A nanobody against the beta subunit of a bacterial C-deglycosylation enzyme

The starting design was a nanobody of 126 residues, modelled with its CDR3 loop lying along a strand of the target, the beta subunit of a bacterial C-deglycosylation enzyme.

Target sequence: MFDKMMLCDEGFENIVENGETIGFALLARLPYYRGLGLSMIEDIGLTVDGVPVARGDVRFSVRGRSWTLDEMETEYGDRWNFGEKAKVTVLRPGGLTPGAHKVEIAVRMRVSYLPFVPTTKTGRELQLAA

Starting design: EVQLVESGGGVVQPGGSLRLSCAASGFTISDYIMYWYRQAAGIERELIASITPSGSIYYVDSVKGRFTISRDNSENTMYLQMNSLRAEDTGLYYCARQYLYLEDGLWVIILEEFYWGQGTLVTVSS

All structures, and the effect of every substitution, were computed rather than measured. Numbering runs sequentially along each chain and follows no antibody scheme.

The binder's W107, I109 and L111 made backbone hydrogen bonds with the target strand at T119 and K121. The target loop from S112 to F116 rested against binder residues from all three CDRs, while the nanobody framework met the target's Y33 and F2. Each variant was made from the best design so far, called the parent, and compared with it.

The first substitution was Y to W at position 58 in CDR2, where tyrosine lay against the target's S112 and Y113. The predicted effect on affinity was beneficial. Tryptophan kept both contacts and added a hydrogen bond to the backbone of S112, which, along with its broader ring, probably explained the gain. W58 was carried forward.

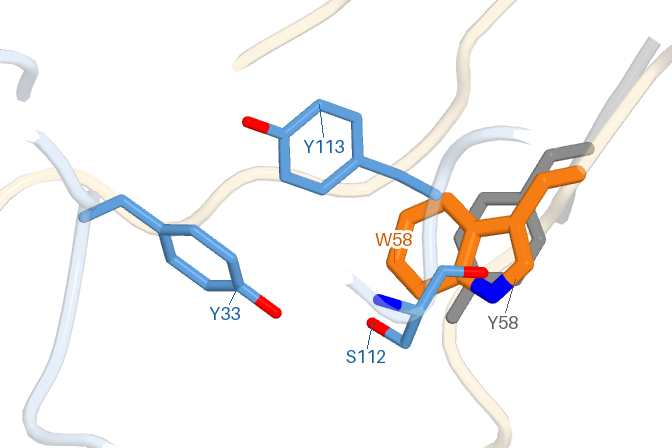
Y to W at position 58, with the old side chain in gray, the new one in orange, and the target's Y33, S112 and Y113 in blue. Here and below, any dashes link polar atoms that lie close in one sampled model; some don't hold up in repeat predictions, and the text doesn't count them.

Next came L to P at position 111 in CDR3. Leucine touched the target's F2, K4, M6, T120 and T122 and shared a backbone hydrogen bond with K121. With proline, the binder was predicted to hold the target more tightly, and this variant became the parent. Proline, which has no amide hydrogen, lost that bond and retained only T120 and T122. Elsewhere, the binder's W116 gained contact with F2, and its F114 lost a hydrogen bond to K4. The contacts did not readily explain the gain; perhaps proline stiffened the loop in a suitable shape.

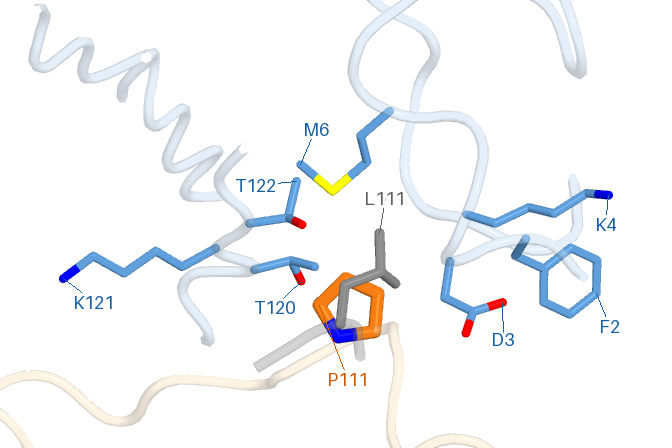
L to P at position 111, beside target residues including M6, T120, K121 and T122.

The neighbouring glutamate, hydrogen bonded to the target's T122, was then changed, E to D at position 112. The predicted outcome was a loss of affinity. Aspartate has the same charge but is one carbon shorter, and it only grazed T122, suggesting that reach mattered here. E112 stayed.

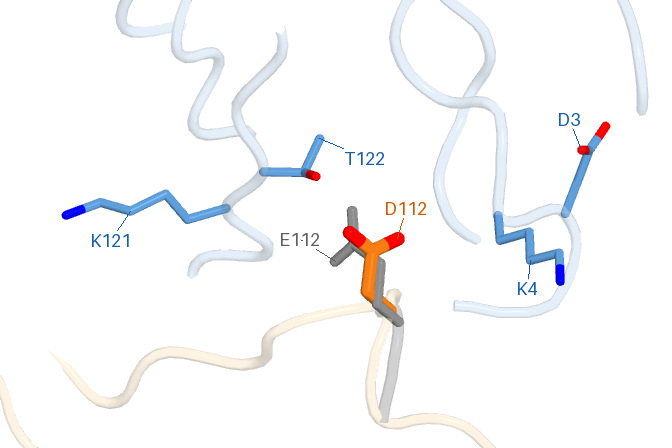
E to D at position 112, with the target's D3, K4, K121 and T122.

Another variant had P to N at position 111, replacing the proline that rested on the target's T120 and T122. By the prediction, this probably left the binder holding less tightly, so proline remained. Asparagine restored the backbone bond with K121, bonded to the backbone of K4 and touched M6 and T120. Added hydrogen bonds need not help, since polar groups must give up water to form them, and any rigidity supplied by proline was gone.

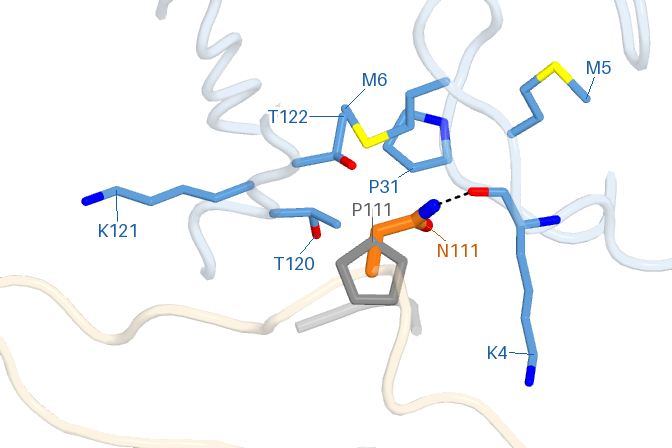
P to N at position 111, among target residues including K4, M6, T120 and K121.

The substitution W to R at position 107 concerned a CDR3 residue that lay on the target's F116 and paired its backbone with T119. On this prediction, arginine would make binding weaker, and it was not kept. Both interactions survived, although the binder's W116 lost contact with F2. A flexible, charged side chain was plausibly a poorer partner for phenylalanine than an aromatic ring.

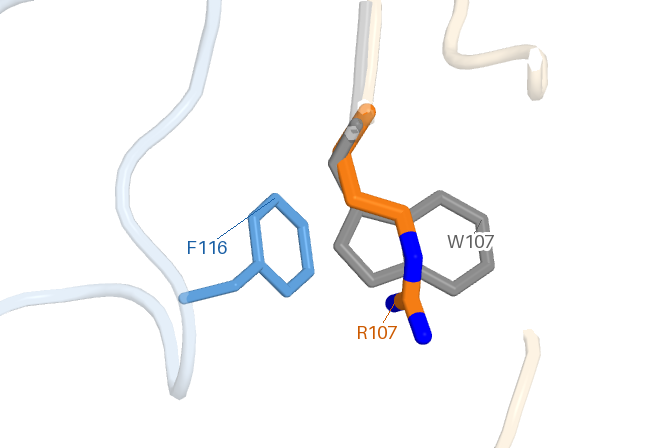
W to R at position 107, next to the target's F116.

The target's F116 also touched a CDR3 leucine, which was changed next, L to W at position 100. The computed result was essentially no change from the parent, which was retained. Tryptophan found no consistent contact with the target, and the binder's W116 came away from F2. This suggested that neither lost contact contributed much.

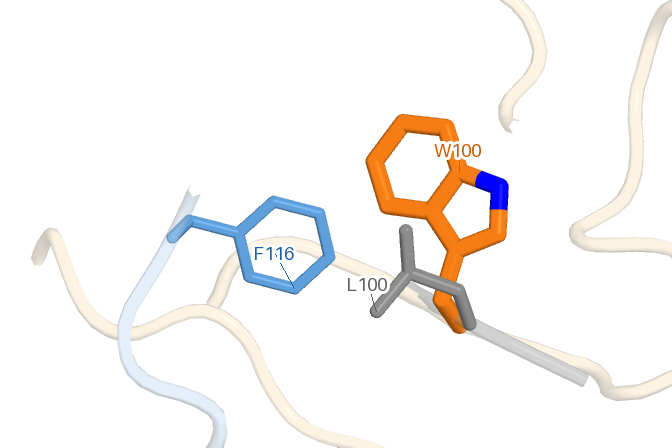
L to W at position 100, with the target's F116.

Then came W to H at position 107, again replacing the tryptophan on the target's F116. The expected effect on affinity was favorable, and H107 entered the parent. Histidine made the same contact with F116 and the same backbone bond with T119, so the contacts gave no explanation. A smaller aromatic ring may simply have fitted more easily.

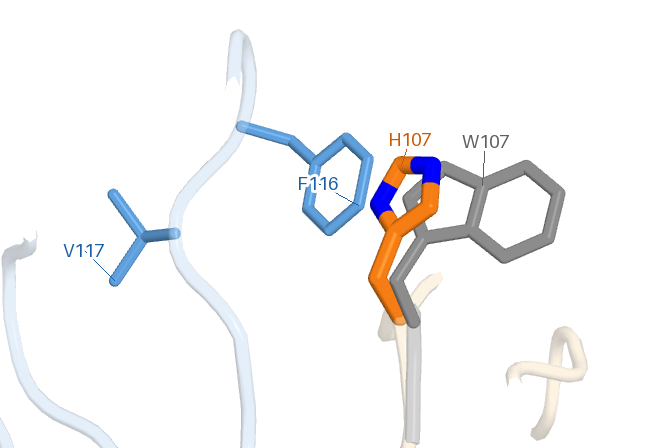
W to H at position 107, with the target's F116 and V117.

In the middle of the paired stretch of CDR3 came I to Q at position 109. Isoleucine sat against the target's P118 and T120, with backbone bonds to T119 and K121. With glutamine, the modelled binder appeared to bind less tightly, and the parent stood. The backbone bonds and the P118 contact persisted, but a hydrogen bond replaced the packing against T120. The site seemed to prefer a nonpolar side chain.

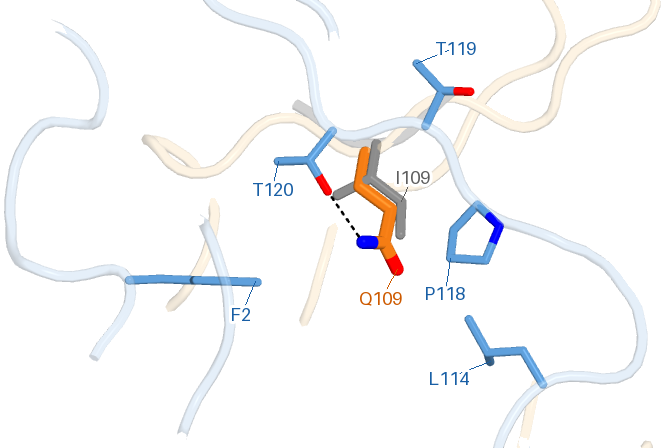
I to Q at position 109, with the target's F2, L114, P118, T119 and T120.

The same isoleucine was exchanged for its isomer, I to L at position 109. A gain of affinity was predicted, and L109 was carried forward. Leucine touched the same target residues and kept the same backbone bonds. The difference may have lain in shape, because leucine branches one carbon farther from the backbone, but the contacts could not establish this.

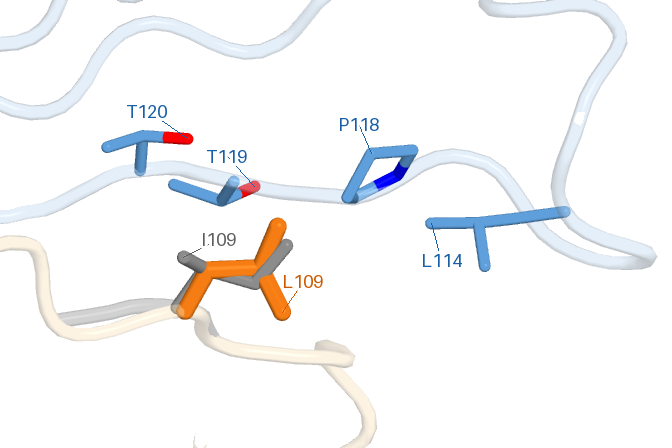
I to L at position 109, with the target's L114, P118, T119 and T120.

The following variant had H to Y at position 107, where histidine met the target's F116 and bonded through its backbone to T119. Predicted binding was about as tight as before, so histidine stayed. Tyrosine preserved both interactions, consistent with the idea that either kind of single aromatic ring suited this spot.

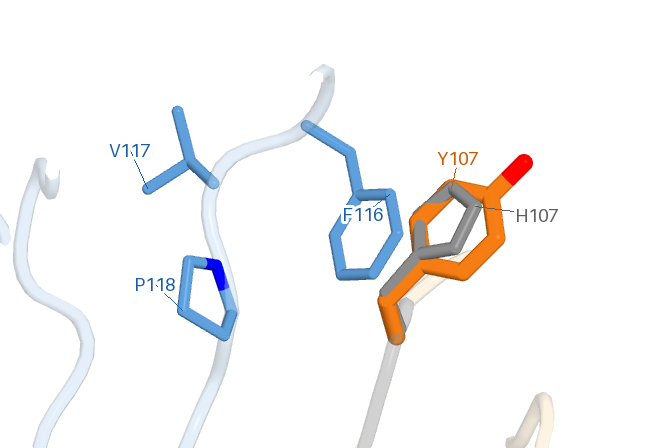
H to Y at position 107, with the target's F116, V117 and P118.

Next was I to R at position 110, a CDR3 site where isoleucine only brushed the target's K121. According to the prediction, this would strengthen binding, and R110 joined the parent. Arginine had equally little contact with K121, so no direct interaction accounted for the result. Side chains alternate sides along a strand, and this one may have pointed toward solvent, where arginine is more comfortable than isoleucine.

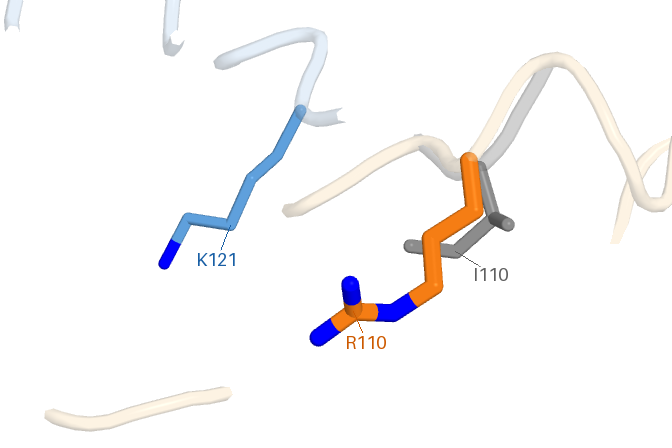
I to R at position 110, near the target's K121.

The charge near the target's K121 was then reversed, R to E at position 110. The computed result was a step back from the parent, which kept arginine. Glutamate might have been expected to attract the lysine, but it scarcely reached it, although the binder's V108 and L109 gained contact with K121 and T120 respectively. Being charged was apparently not enough here, and the preference for arginine remained unexplained.

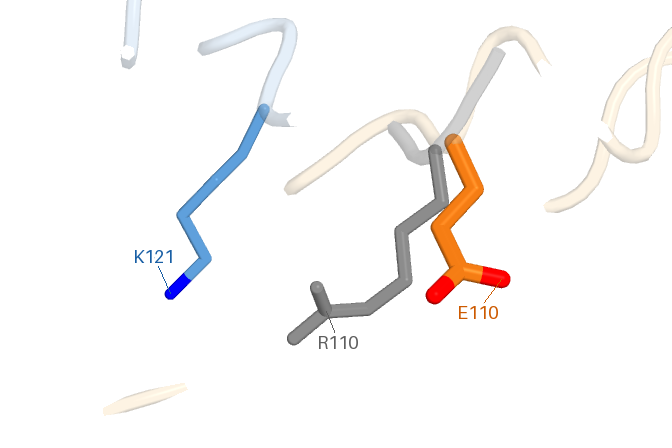
R to E at position 110, near the target's K121.

Another substitution of the histidine on the target's F116 followed, H to G at position 107. The predicted effect on affinity was strongly detrimental, and H107 remained. The variant could not be placed reliably on the target, so no new contacts could be read. Glycine removes the side chain and frees the backbone, which may have cost both the packing and the strand pairing.

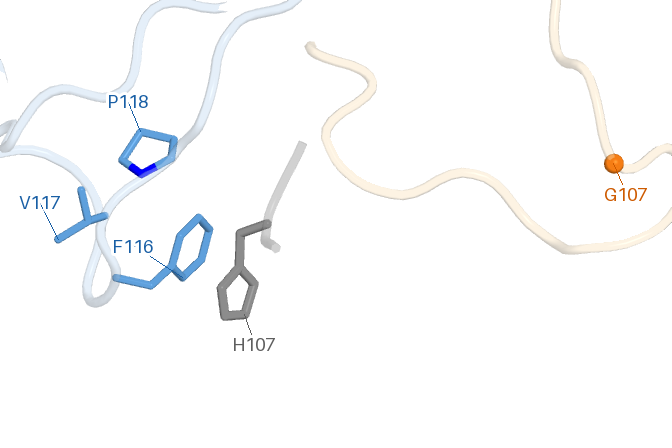
H to G at position 107, laid onto the parent's pose, with the target's F116, V117 and P118.

In CDR2, T to K at position 52 replaced a threonine that rested on the target's P115. With lysine, the binder was predicted to bind far less tightly, and threonine was kept. Lysine left P115 and merely skimmed L114. The binder's I33 lost contact with L114, its S50 lost a hydrogen bond to the Y113 backbone, and its E44 moved from the target's F82 to R34, G35 and R79. The long, charged side chain probably did not fit and shifted the nanobody.

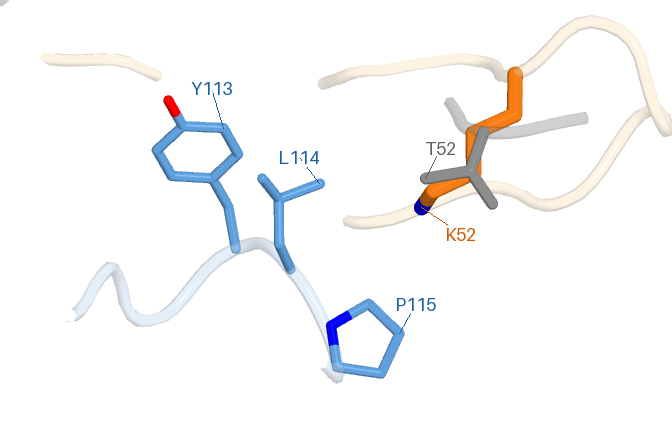
T to K at position 52, with the target's Y113, L114 and P115.

Back in CDR3, L to N at position 109 changed the leucine that touched the target's P118 and paired with T119 and K121. The predicted outcome was a large loss of affinity, and leucine stayed. No dependable binding arrangement emerged. Asparagine is close to leucine in size but polar, so this result, like that for glutamine, pointed to a need for hydrophobic packing.

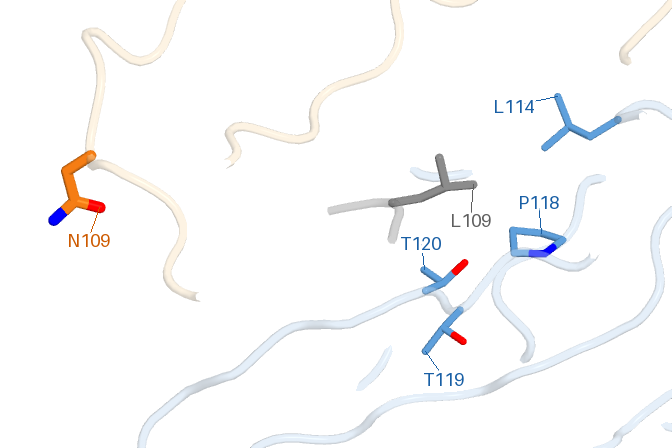
L to N at position 109, laid onto the parent's pose, with the target's L114, P118, T119 and T120.

The substitution L to I at position 106 involved a CDR3 residue in only glancing contact with the target's R108 and T119. Judging by the prediction, it probably left binding just as tight, and the parent was unchanged. Isoleucine lightly touched T119 alone. A conservative change at the edge of the interface presumably had little to disturb.

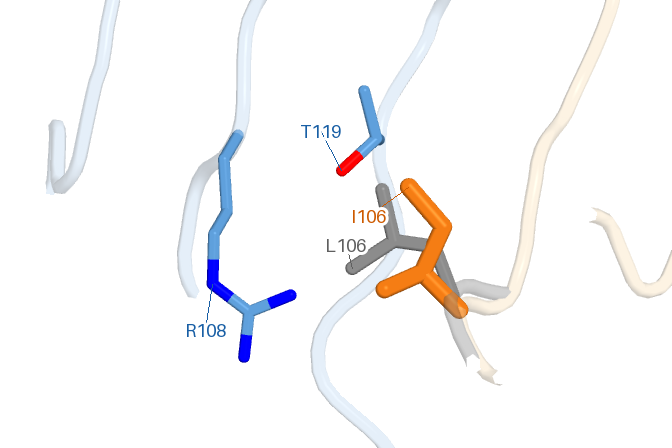
L to I at position 106, with the target's R108 and T119.

Near the base of CDR3, Q to A at position 98 replaced a glutamine that made slight contact with the target's F2. On this prediction, binding would be much weaker, so Q98 was retained. The variant had no trustworthy placement on the target. So marginal a contact could hardly explain this, and glutamine may instead have supported the shape of CDR3.

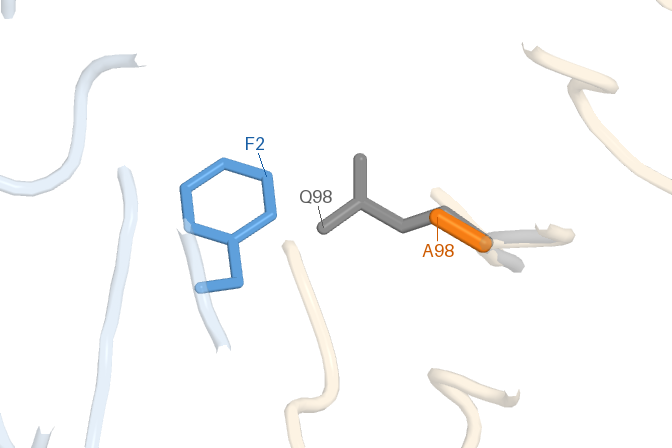
Q to A at position 98, laid onto the parent's pose, with the target's F2.

The best design overall combined Y to W at position 58, W to H at 107, I to L at 109, I to R at 110 and L to P at 111. Its interface was modelled with confidence, and its predicted binding was far better than that of the starting design.

Final design: EVQLVESGGGVVQPGGSLRLSCAASGFTISDYIMYWYRQAAGIERELIASITPSGSIWYVDSVKGRFTISRDNSENTMYLQMNSLRAEDTGLYYCARQYLYLEDGLHVLRPEEFYWGQGTLVTVSS

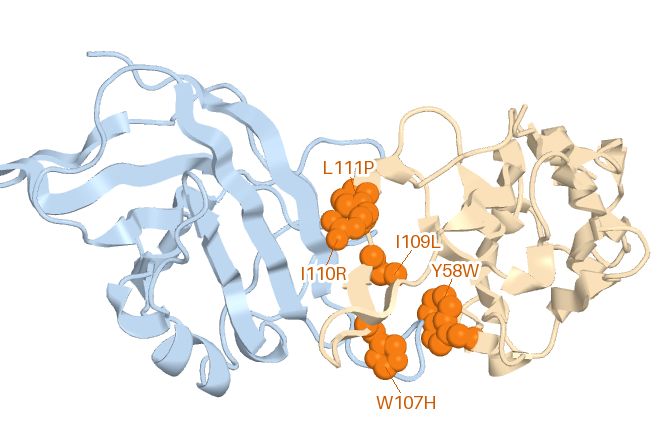
The final complex, with the target in pale blue, the binder in pale orange, and the side chains that differ from the start as orange spheres.

For this target, the predictions favored a binder that paired its CDR3 backbone with the target's T119 and K121 while holding the loop from S112 to F116. Along the binder's CDR3, they favored a single aromatic ring, histidine or tyrosine, at 107 against the target's F116, leucine at 109 against P118, arginine at 110, proline at 111 over T120 and T122, and a glutamate at 112 long enough to reach T122. In CDR2, they favored tryptophan at 58 against the target's S112 and Y113, and a compact threonine at 52 against P115. Binder positions 100 and 106 tolerated the substitutions tried.

The predictions disfavored arginine at 107, glutamine at 109, glutamate at 110, asparagine at 111 and aspartate at 112. They weighed most heavily against glycine at 107, asparagine at 109, lysine at 52 and alanine at 98, the last a reminder that a residue can matter while hardly meeting the target.